Antibody variants against a DUF6894 domain-containing protein

An arginine in a loop of the target, a DUF6894 domain-containing protein, was the landmark of this site: the antibody Fv met it with a tyrosine, a tryptophan and a glutamate. The rest of the site took in the surrounding loop, one face of a helix and a patch near the N-terminus. All the structures and outcomes described here were predicted by computation, and none was measured in the laboratory.

Target sequence: MTQVFFHCSNDDEILIDRRGTSVCDLSEARDHATRVMHALISAETEEDWRDWVLHVADDLDEEIFAVPFSSVLGPMH

Starting antibody: VH: QVQLQQWGAGLLKPSETLSLTCAVYGGSFVLVYLSWIRQPPGKGLEWIGEIDFSGSTNYNPSLKSRVTMSVDTSKNQFSLKVSSVTAADTAVYFCARADIFDIDSNVWGKGTTVTVSS VL: QSVLTQPPSASGTPGQRVSISCSGSSSNIGAFDVWWYQQLPGTAPKLLIFANNQRPSGVPDRFSGSKSGTSASLAISGLRSEDEADYYCAATDSDSNMTVFGTGTKVTVL

Here is the predicted structure of the unmutated complex.
Amino acid sequence: MTQVFFHCSNDDEILIDRRGTSVCDLSEARDHATRVMHALISAETEEDWRDWVLHVADDLDEEIFAVPFSSVLGPMH
Amino acid sequence: QVQLQQWGAGLLKPSETLSLTCAVYGGSFVLVYLSWIRQPPGKGLEWIGEIDFSGSTNYNPSLKSRVTMSVDTSKNQFSLKVSSVTAADTAVYFCARADIFDIDSNVWGKGTTVTVSS
Amino acid sequence: QSVLTQPPSASGTPGQRVSISCSGSSSNIGAFDVWWYQQLPGTAPKLLIFANNQRPSGVPDRFSGSKSGTSASLAISGLRSEDEADYYCAATDSDSNMTVFGTGTKVTVL
Repeated sequence: MTQVFFHCSNDDEILIDRRGTSVCDLSEARDHATRVMHALISAETEEDWRDWVLHVADDLDEEIFAVPFSSVLGPMH
Repeated sequence: QVQLQQWGAGLLKPSETLSLTCAVYGGSFVLVYLSWIRQPPGKGLEWIGEIDFSGSTNYNPSLKSRVTMSVDTSKNQFSLKVSSVTAADTAVYFCARADIFDIDSNVWGKGTTVTVSS
Repeated sequence: QSVLTQPPSASGTPGQRVSISCSGSSSNIGAFDVWWYQQLPGTAPKLLIFANNQRPSGVPDRFSGSKSGTSASLAISGLRSEDEADYYCAATDSDSNMTVFGTGTKVTVL
């Protein structure tokens, strides 16, 4: 298991994950990223999430992968 | 400012079920981890378990068979139950809330003293 | 083995530097961030250090943390009487899949 961080940003703002999450592999990291995005979208309904990206990083702040919020919005999921 | 208030029965007999509740004021249940930690008299901290923002629970393996945690989002509350208590469960019980983005909203409740008679 | 080892006590005079060790393993401190908590007498723990060496708002910069290998350290410089408290490290442990706390260190100001 390794610790990864789920930061979210658009052109103007950044949400920095201060806790981190233990994951066993990339599949688990992708599943967790999806849950984070869904939670934000559901809670902040007035925010336009289409310009936002979730960045999965390691403990050295090196990006492992990124997921656009658009990937979980609307019919494209 | 996020604050936690906690309550529950403080004096139990062996074999009873411990039941504690923690209310969250000034903060949401979105992207948070909700946990319970206990501290026996004069001793250190012991993690009991947590509920993540997806509703998934994770419990201390040594307690898992006796522990249940739950969330009531309509009341902004979360709860701990520990079944079949013994004198070893005598401790101060703390609830805690951690926001993954806002480190300054990471707070603990003031604690509830639970005594299990011998 | 689901516990981090700390010295039971540490002491200093006002103005001194006190260091508290936290010894773990590759399944916890070796892989995951270390958190430090301060517990003043009769109170709940308060977050003091997160991410090994970072301070929340309102924590003085005389508190500093570090991590090397499977061990971590909390340092208190310019020791003050209000620093008299119990200090606990914490980390995720992948073997037990839980948060593990250190055994605790009582800091006394002489």

Numbering runs sequentially along each chain, not by an antibody scheme. The arginine was target R19, and its partners were VH Y33, VL W35 and VH E50. CDR-H3 lay along the target loop from L15 to R19, CDR-H1 and CDR-H2 covered the helix from H32 to L40, and VL reached target M1, T2, Q3 and S22. Each variant carried one substitution and was compared with the best design so far.

1. VH I103V removed a methyl group from a CDR-H3 isoleucine that rested against target R18. The substitution was predicted to be harmless but no advantage, so the starting design stayed. Valine still lay against R18, which suggested that the smaller branched side chain supplied enough nonpolar surface.

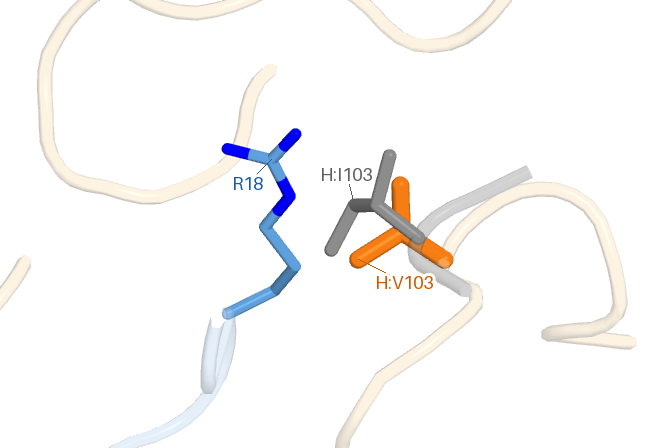
VH I103V beside target R18, with the old side chain in gray, the new one in orange and target residues in blue. The close-ups each come from a single predicted structure, whose polar contacts are dashed; the text goes by what most predictions agree on, which may be fewer bonds.

2. VL S94M put a long, flexible side chain in place of a CDR-L3 serine touching target M1. Computed binding was essentially unchanged, and serine was kept. Methionine touched the same residue, while VL F32 lost its contact with target M1 and VL D33 its packing against target Q3. Extra bulk beside the target's N-terminus apparently offered no net benefit.

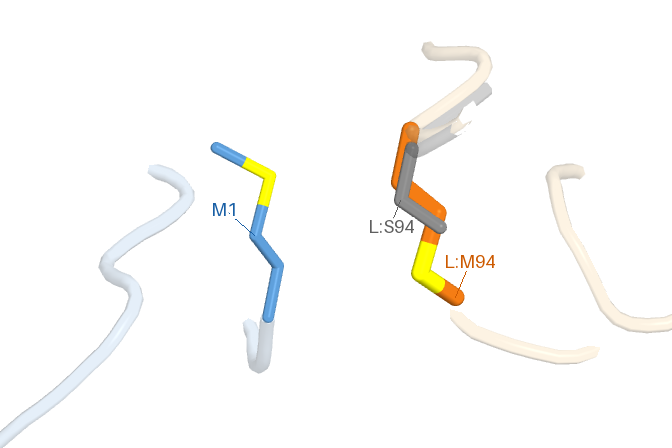
VL S94M next to target M1.

3. VH F53I replaced a CDR-H2 phenylalanine whose ring spanned H32, R35, V36 and A39 of the target helix. The variant ranked far worse and was dropped. Isoleucine only grazed target T21, H32 and V36. Despite some new contacts elsewhere, VH V30 left target A43 and VL D33 lost its backbone hydrogen bond to target Q3. A compact, branched side chain probably could not cover the helix as the broad ring had.

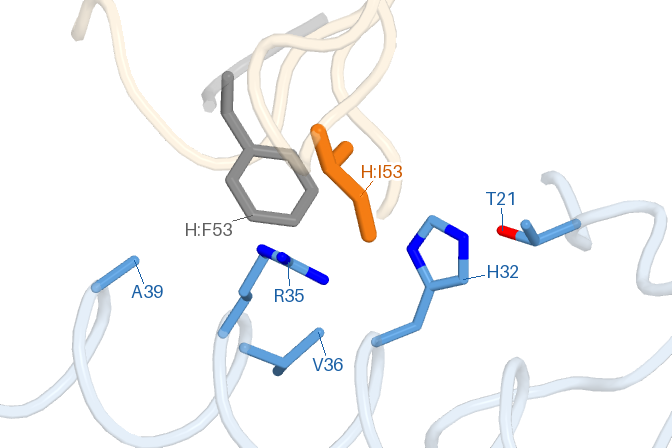
VH F53I with target T21, H32, R35, V36 and A39.

4. VL F32L exchanged an aromatic side chain for an aliphatic one in CDR-L1, where phenylalanine lay across target M1, T2, Q3 and S22. Computed binding went down, so phenylalanine remained. Leucine reached only Q3 and S22. Hydrophobicity alone seemed insufficient on this fairly polar patch, which may have suited a flat ring better.

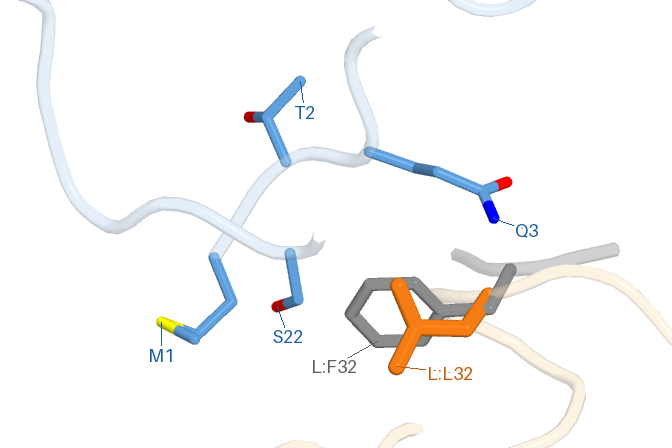
VL F32L with target M1, T2, Q3 and S22.

5. VL D33S shortened and neutralized the next CDR-L1 residue, an aspartate that leaned on target Q3 and made a backbone hydrogen bond to it. The result was a predicted loss, and aspartate was retained. Serine kept the backbone bond and added another hydrogen bond to Q3, but gave up the packing. The new bond apparently did not make up for the aspartate's size or charge.

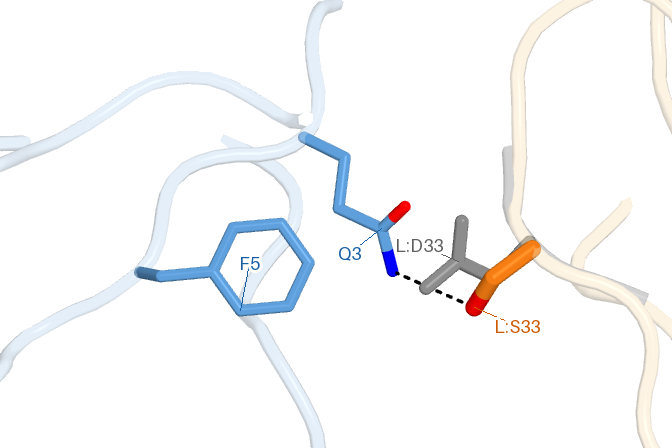
VL D33S near target Q3 and F5.

6. VH F101R introduced a positive charge in CDR-H3, where phenylalanine nestled among target L15, I16, D17 and L40. This was predicted to be very harmful and was not carried forward. The complex could not be modelled reliably, leaving no new contacts to interpret. The likely difficulty was the cost of burying a charged group between the target's leucines.

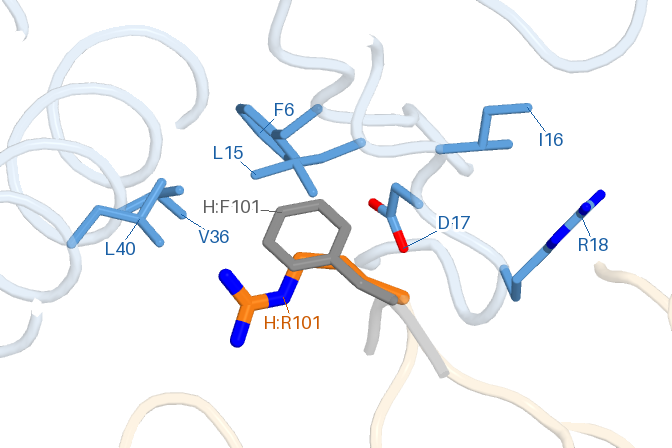
VH F101R overlaid on the earlier design's pose, among target residues including L15, I16, D17 and L40.

7. VH F101V placed a small nonpolar residue at the same position, removing the ring that touched target L15, I16, D17 and L40. Computed binding fell steeply, and phenylalanine stayed. Valine merely brushed target L15, I16 and R18, and VH L31 lost contact with target A39. Together with the arginine variant, this suggested that bridging the target's loop and helix took a side chain both large and hydrophobic.

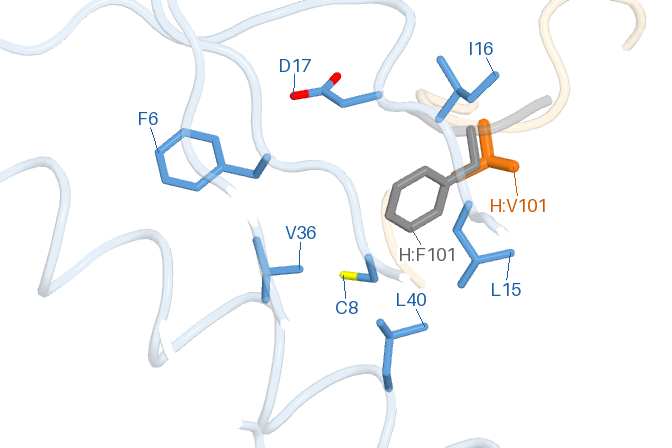
VH F101V with target F6, C8, L15, I16, D17, V36 and L40.

8. VH S56I put a branched hydrocarbon side chain on CDR-H2, replacing a serine with no consistent target contact. The variant ranked better and became the best design so far. Isoleucine made only a glancing contact with target R35, while VL F32 lost its packing against target M1 and VL D33 against target Q3. It may have added nonpolar cover at the edge of the helix, but the contacts did not really explain the gain.

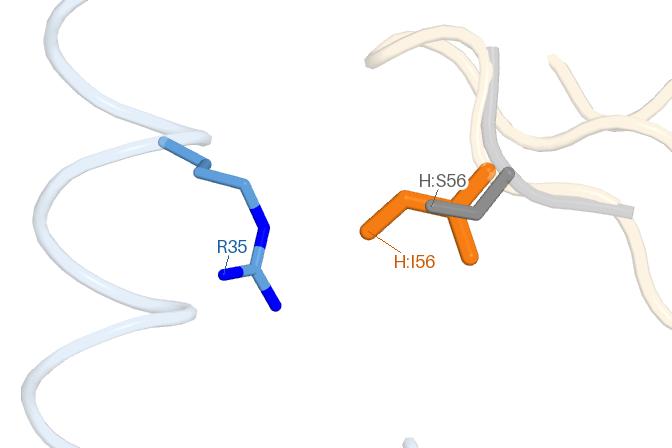
VH S56I beside target R35.

9. VL F32D, made with VH I56 now in place, substituted a short acid for the ring that lay against target Q3 and S22. The modelled interface deteriorated, and the substitution was set aside. Aspartate touched Q3 and hydrogen-bonded to it but no longer reached S22. As with leucine, loss of the flat ring was a plausible cause.

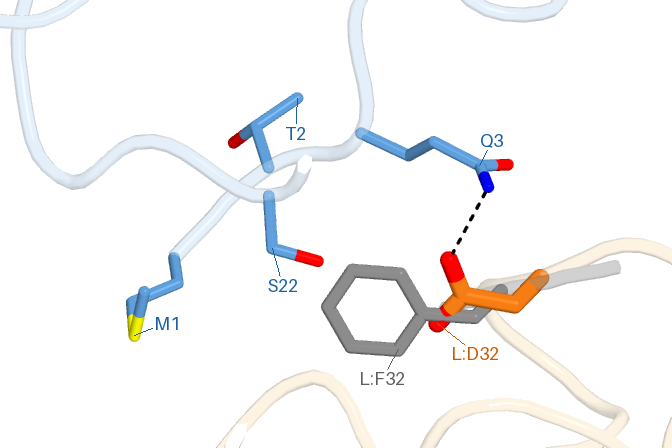
VL F32D with target M1, T2, Q3 and S22.

10. VH I100D brought a negative charge into CDR-H3, where isoleucine touched target R19 and formed a backbone-to-backbone hydrogen bond with target R18. A large predicted loss followed, so isoleucine was kept. Aspartate preserved both interactions but pressed against target D17, another acid. VH Y33 also lost its hydrogen bond to target R19, and VH F101 its contact with target L40. Repulsion between the carboxylates probably unsettled this part of the interface.

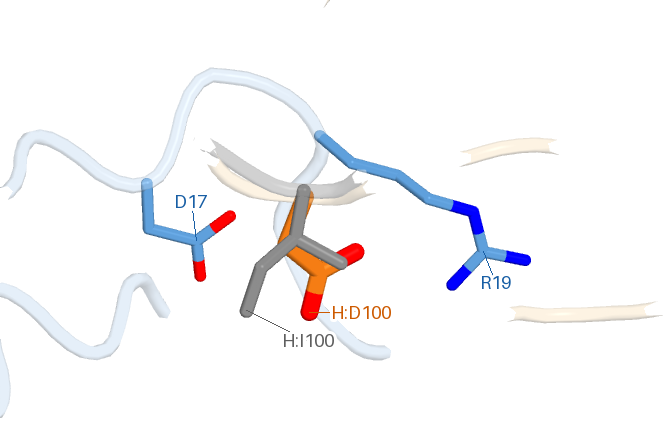
VH I100D with target D17 and R19.

11. VH Y33R replaced the CDR-H1 tyrosine that both lay against target R19 and hydrogen-bonded to it. The variant ranked far worse and was discarded. No dependable arrangement of the complex emerged. Presumably the substitution removed an aromatic face suited to R19 and set a like charge beside it, close to its salt bridge with VH E50.

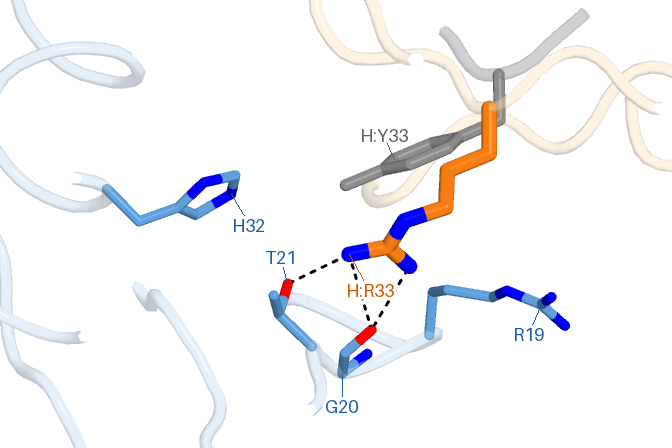
VH Y33R with target R19, G20, T21 and H32.

12. VH I100M swapped the isoleucine that touched target R19, and paired its backbone with target R18, for a longer, unbranched residue. Computed binding went up, and VH M100 joined VH I56 in the best design so far. Methionine kept the backbone bond but now lay against target D17 and V36 instead of R19. Reaching across from loop to helix seemed to outweigh the accompanying loss of the hydrogen bond between VH Y33 and target R19.

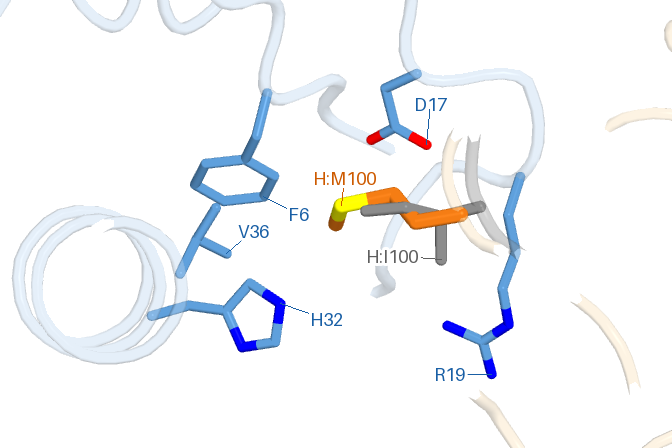
VH I100M among target F6, D17, R19, H32 and V36.

13. VH M100R put a long, positively charged side chain where methionine touched target D17 and V36. The modelled interface deteriorated sharply, and methionine stayed. Arginine kept the backbone bond to target R18, formed a salt bridge with D17 and hydrogen-bonded to target T21 and H32, but lost V36. Those polar interactions probably failed to repay the cost of stripping water from the charge and giving up hydrophobic contact.

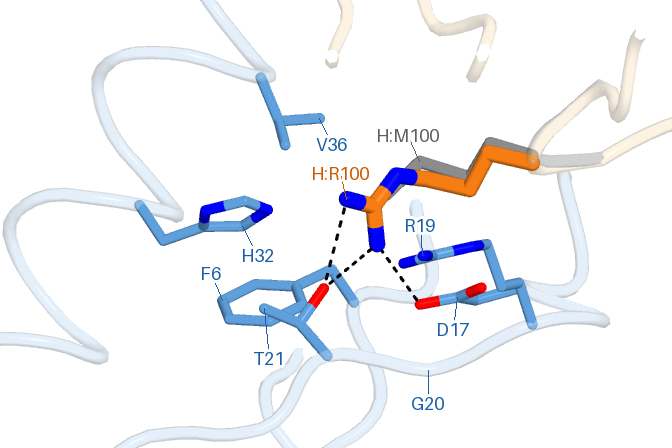
VH M100R among target residues including D17, T21, H32 and V36.

14. VH F53Y added a hydroxyl to the ring lying over target H32, R35, V36 and A39. It was predicted to be harmful and was not adopted. Tyrosine hydrogen-bonded to H32 and still touched V36, but no longer covered R35 or A39. Accommodating the hydroxyl may have drawn the ring out of its close fit along the helix.

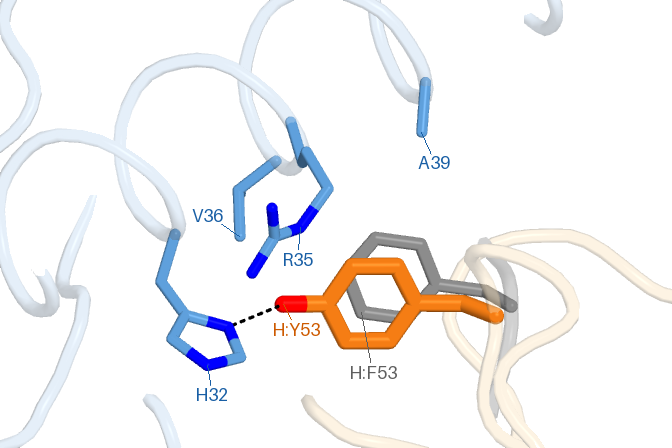
VH F53Y with target H32, R35, V36 and A39.

15. VH M100L exchanged the methionine against target D17 and V36 for a branched hydrophobic residue of similar volume. Computed binding dropped a long way, so methionine was retained. Leucine touched the same residues and kept the backbone bond to target R18, so the contacts did not account for the loss. Since isoleucine had also ranked below methionine, a slender, flexible chain may have fitted this space best.

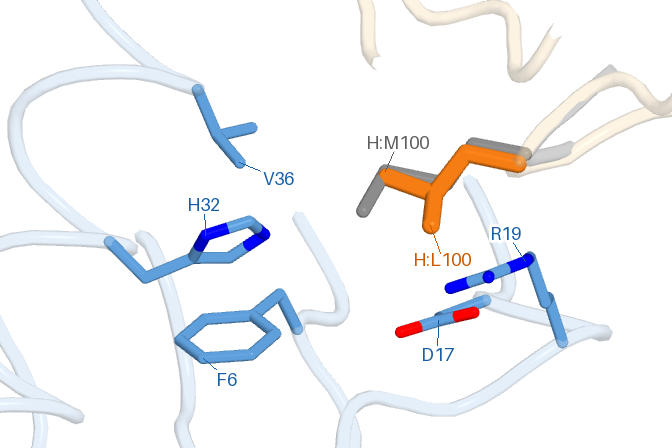
VH M100L among target F6, D17, R19, H32 and V36.

16. VH I103D placed an acid where isoleucine rested on target R18. The predicted loss was large, and isoleucine remained. Aspartate scarcely reached R18 and formed no salt bridge with it, while VL D33 lost its backbone hydrogen bond to target Q3. Given that valine had been tolerated, this position seemed to need nonpolar packing against the arginine more than an opposite charge.

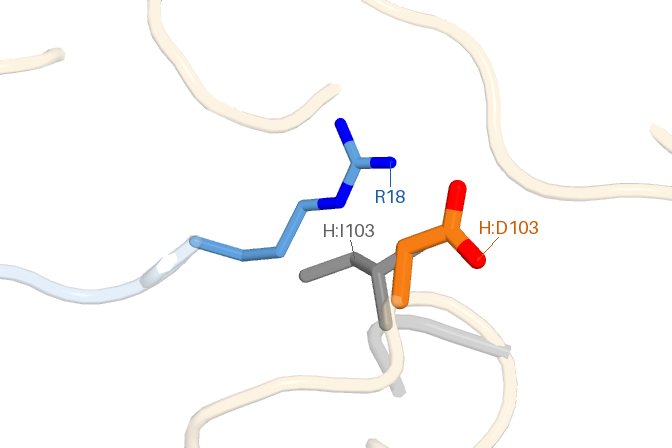
VH I103D beside target R18.

17. VL F32H substituted a smaller, polar ring for the phenylalanine, which at this stage touched target M1, Q3 and S22. The variant ranked about level, leaving the best design so far unchanged. Histidine lost M1 but lay against Q3 and S22 and hydrogen-bonded to the latter. Set beside leucine and aspartate, it suggested that a flat ring mattered more here than hydrophobicity.

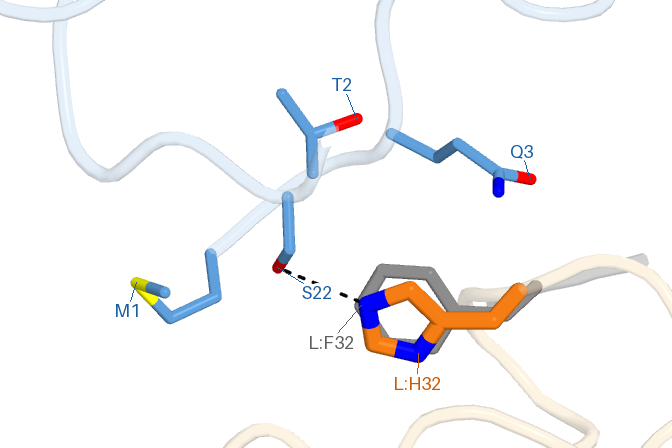
VL F32H with target M1, T2, Q3 and S22.

The best design overall carried VH S56I and VH I100M, with VL unchanged. It ranked far better than the start, and its interface was predicted with confidence.

Final antibody: VH: QVQLQQWGAGLLKPSETLSLTCAVYGGSFVLVYLSWIRQPPGKGLEWIGEIDFSGITNYNPSLKSRVTMSVDTSKNQFSLKVSSVTAADTAVYFCARADMFDIDSNVWGKGTTVTVSS VL: QSVLTQPPSASGTPGQRVSISCSGSSSNIGAFDVWWYQQLPGTAPKLLIFANNQRPSGVPDRFSGSKSGTSASLAISGLRSEDEADYYCAATDSDSNMTVFGTGTKVTVL

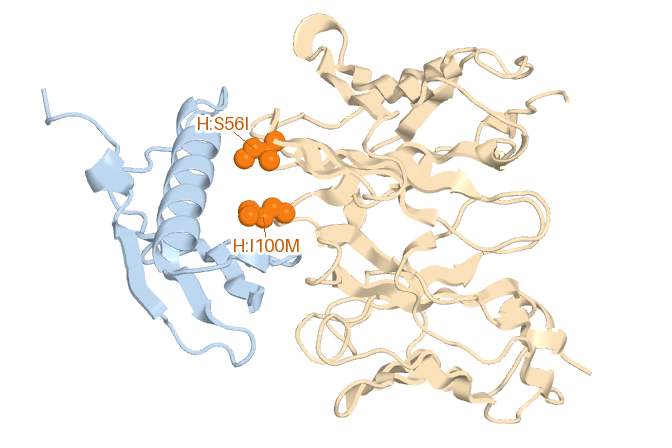
The whole final complex, with the target in pale blue, the antibody in pale orange and the side chains changed by VH S56I and VH I100M as orange spheres.

The predictions favored a binder that gripped the target's loop and helix together with well-fitted nonpolar side chains. In CDR-H3, that meant phenylalanine at VH 101 against target L15, I16, D17 and L40, methionine at VH 100 reaching target D17 and V36 while its backbone paired with R18, and isoleucine or valine at VH 103 against target R18. On the helix, they preferred phenylalanine at VH 53 and, for less evident reasons, isoleucine over serine at VH 56. Near the target's N-terminus, they favored a ring at VL 32, either phenylalanine or histidine, and aspartate over serine at VL 33.

Target R19 stayed enclosed by VH Y33, VL W35 and the salt bridge from VH E50, though of these only the tyrosine was varied. VH V30, VH L31 and VL F50 also made contacts but were never substituted, while VL 94 accepted serine or methionine.

The predictions went most strongly against the charged residues tried at VH 33, 100, 101 and 103, against small branched replacements for the rings at VH 53 and 101, and against leucine at VH 100. They also disfavored trading packing for a new hydrogen bond or salt bridge, even where a charged target residue seemed to invite one.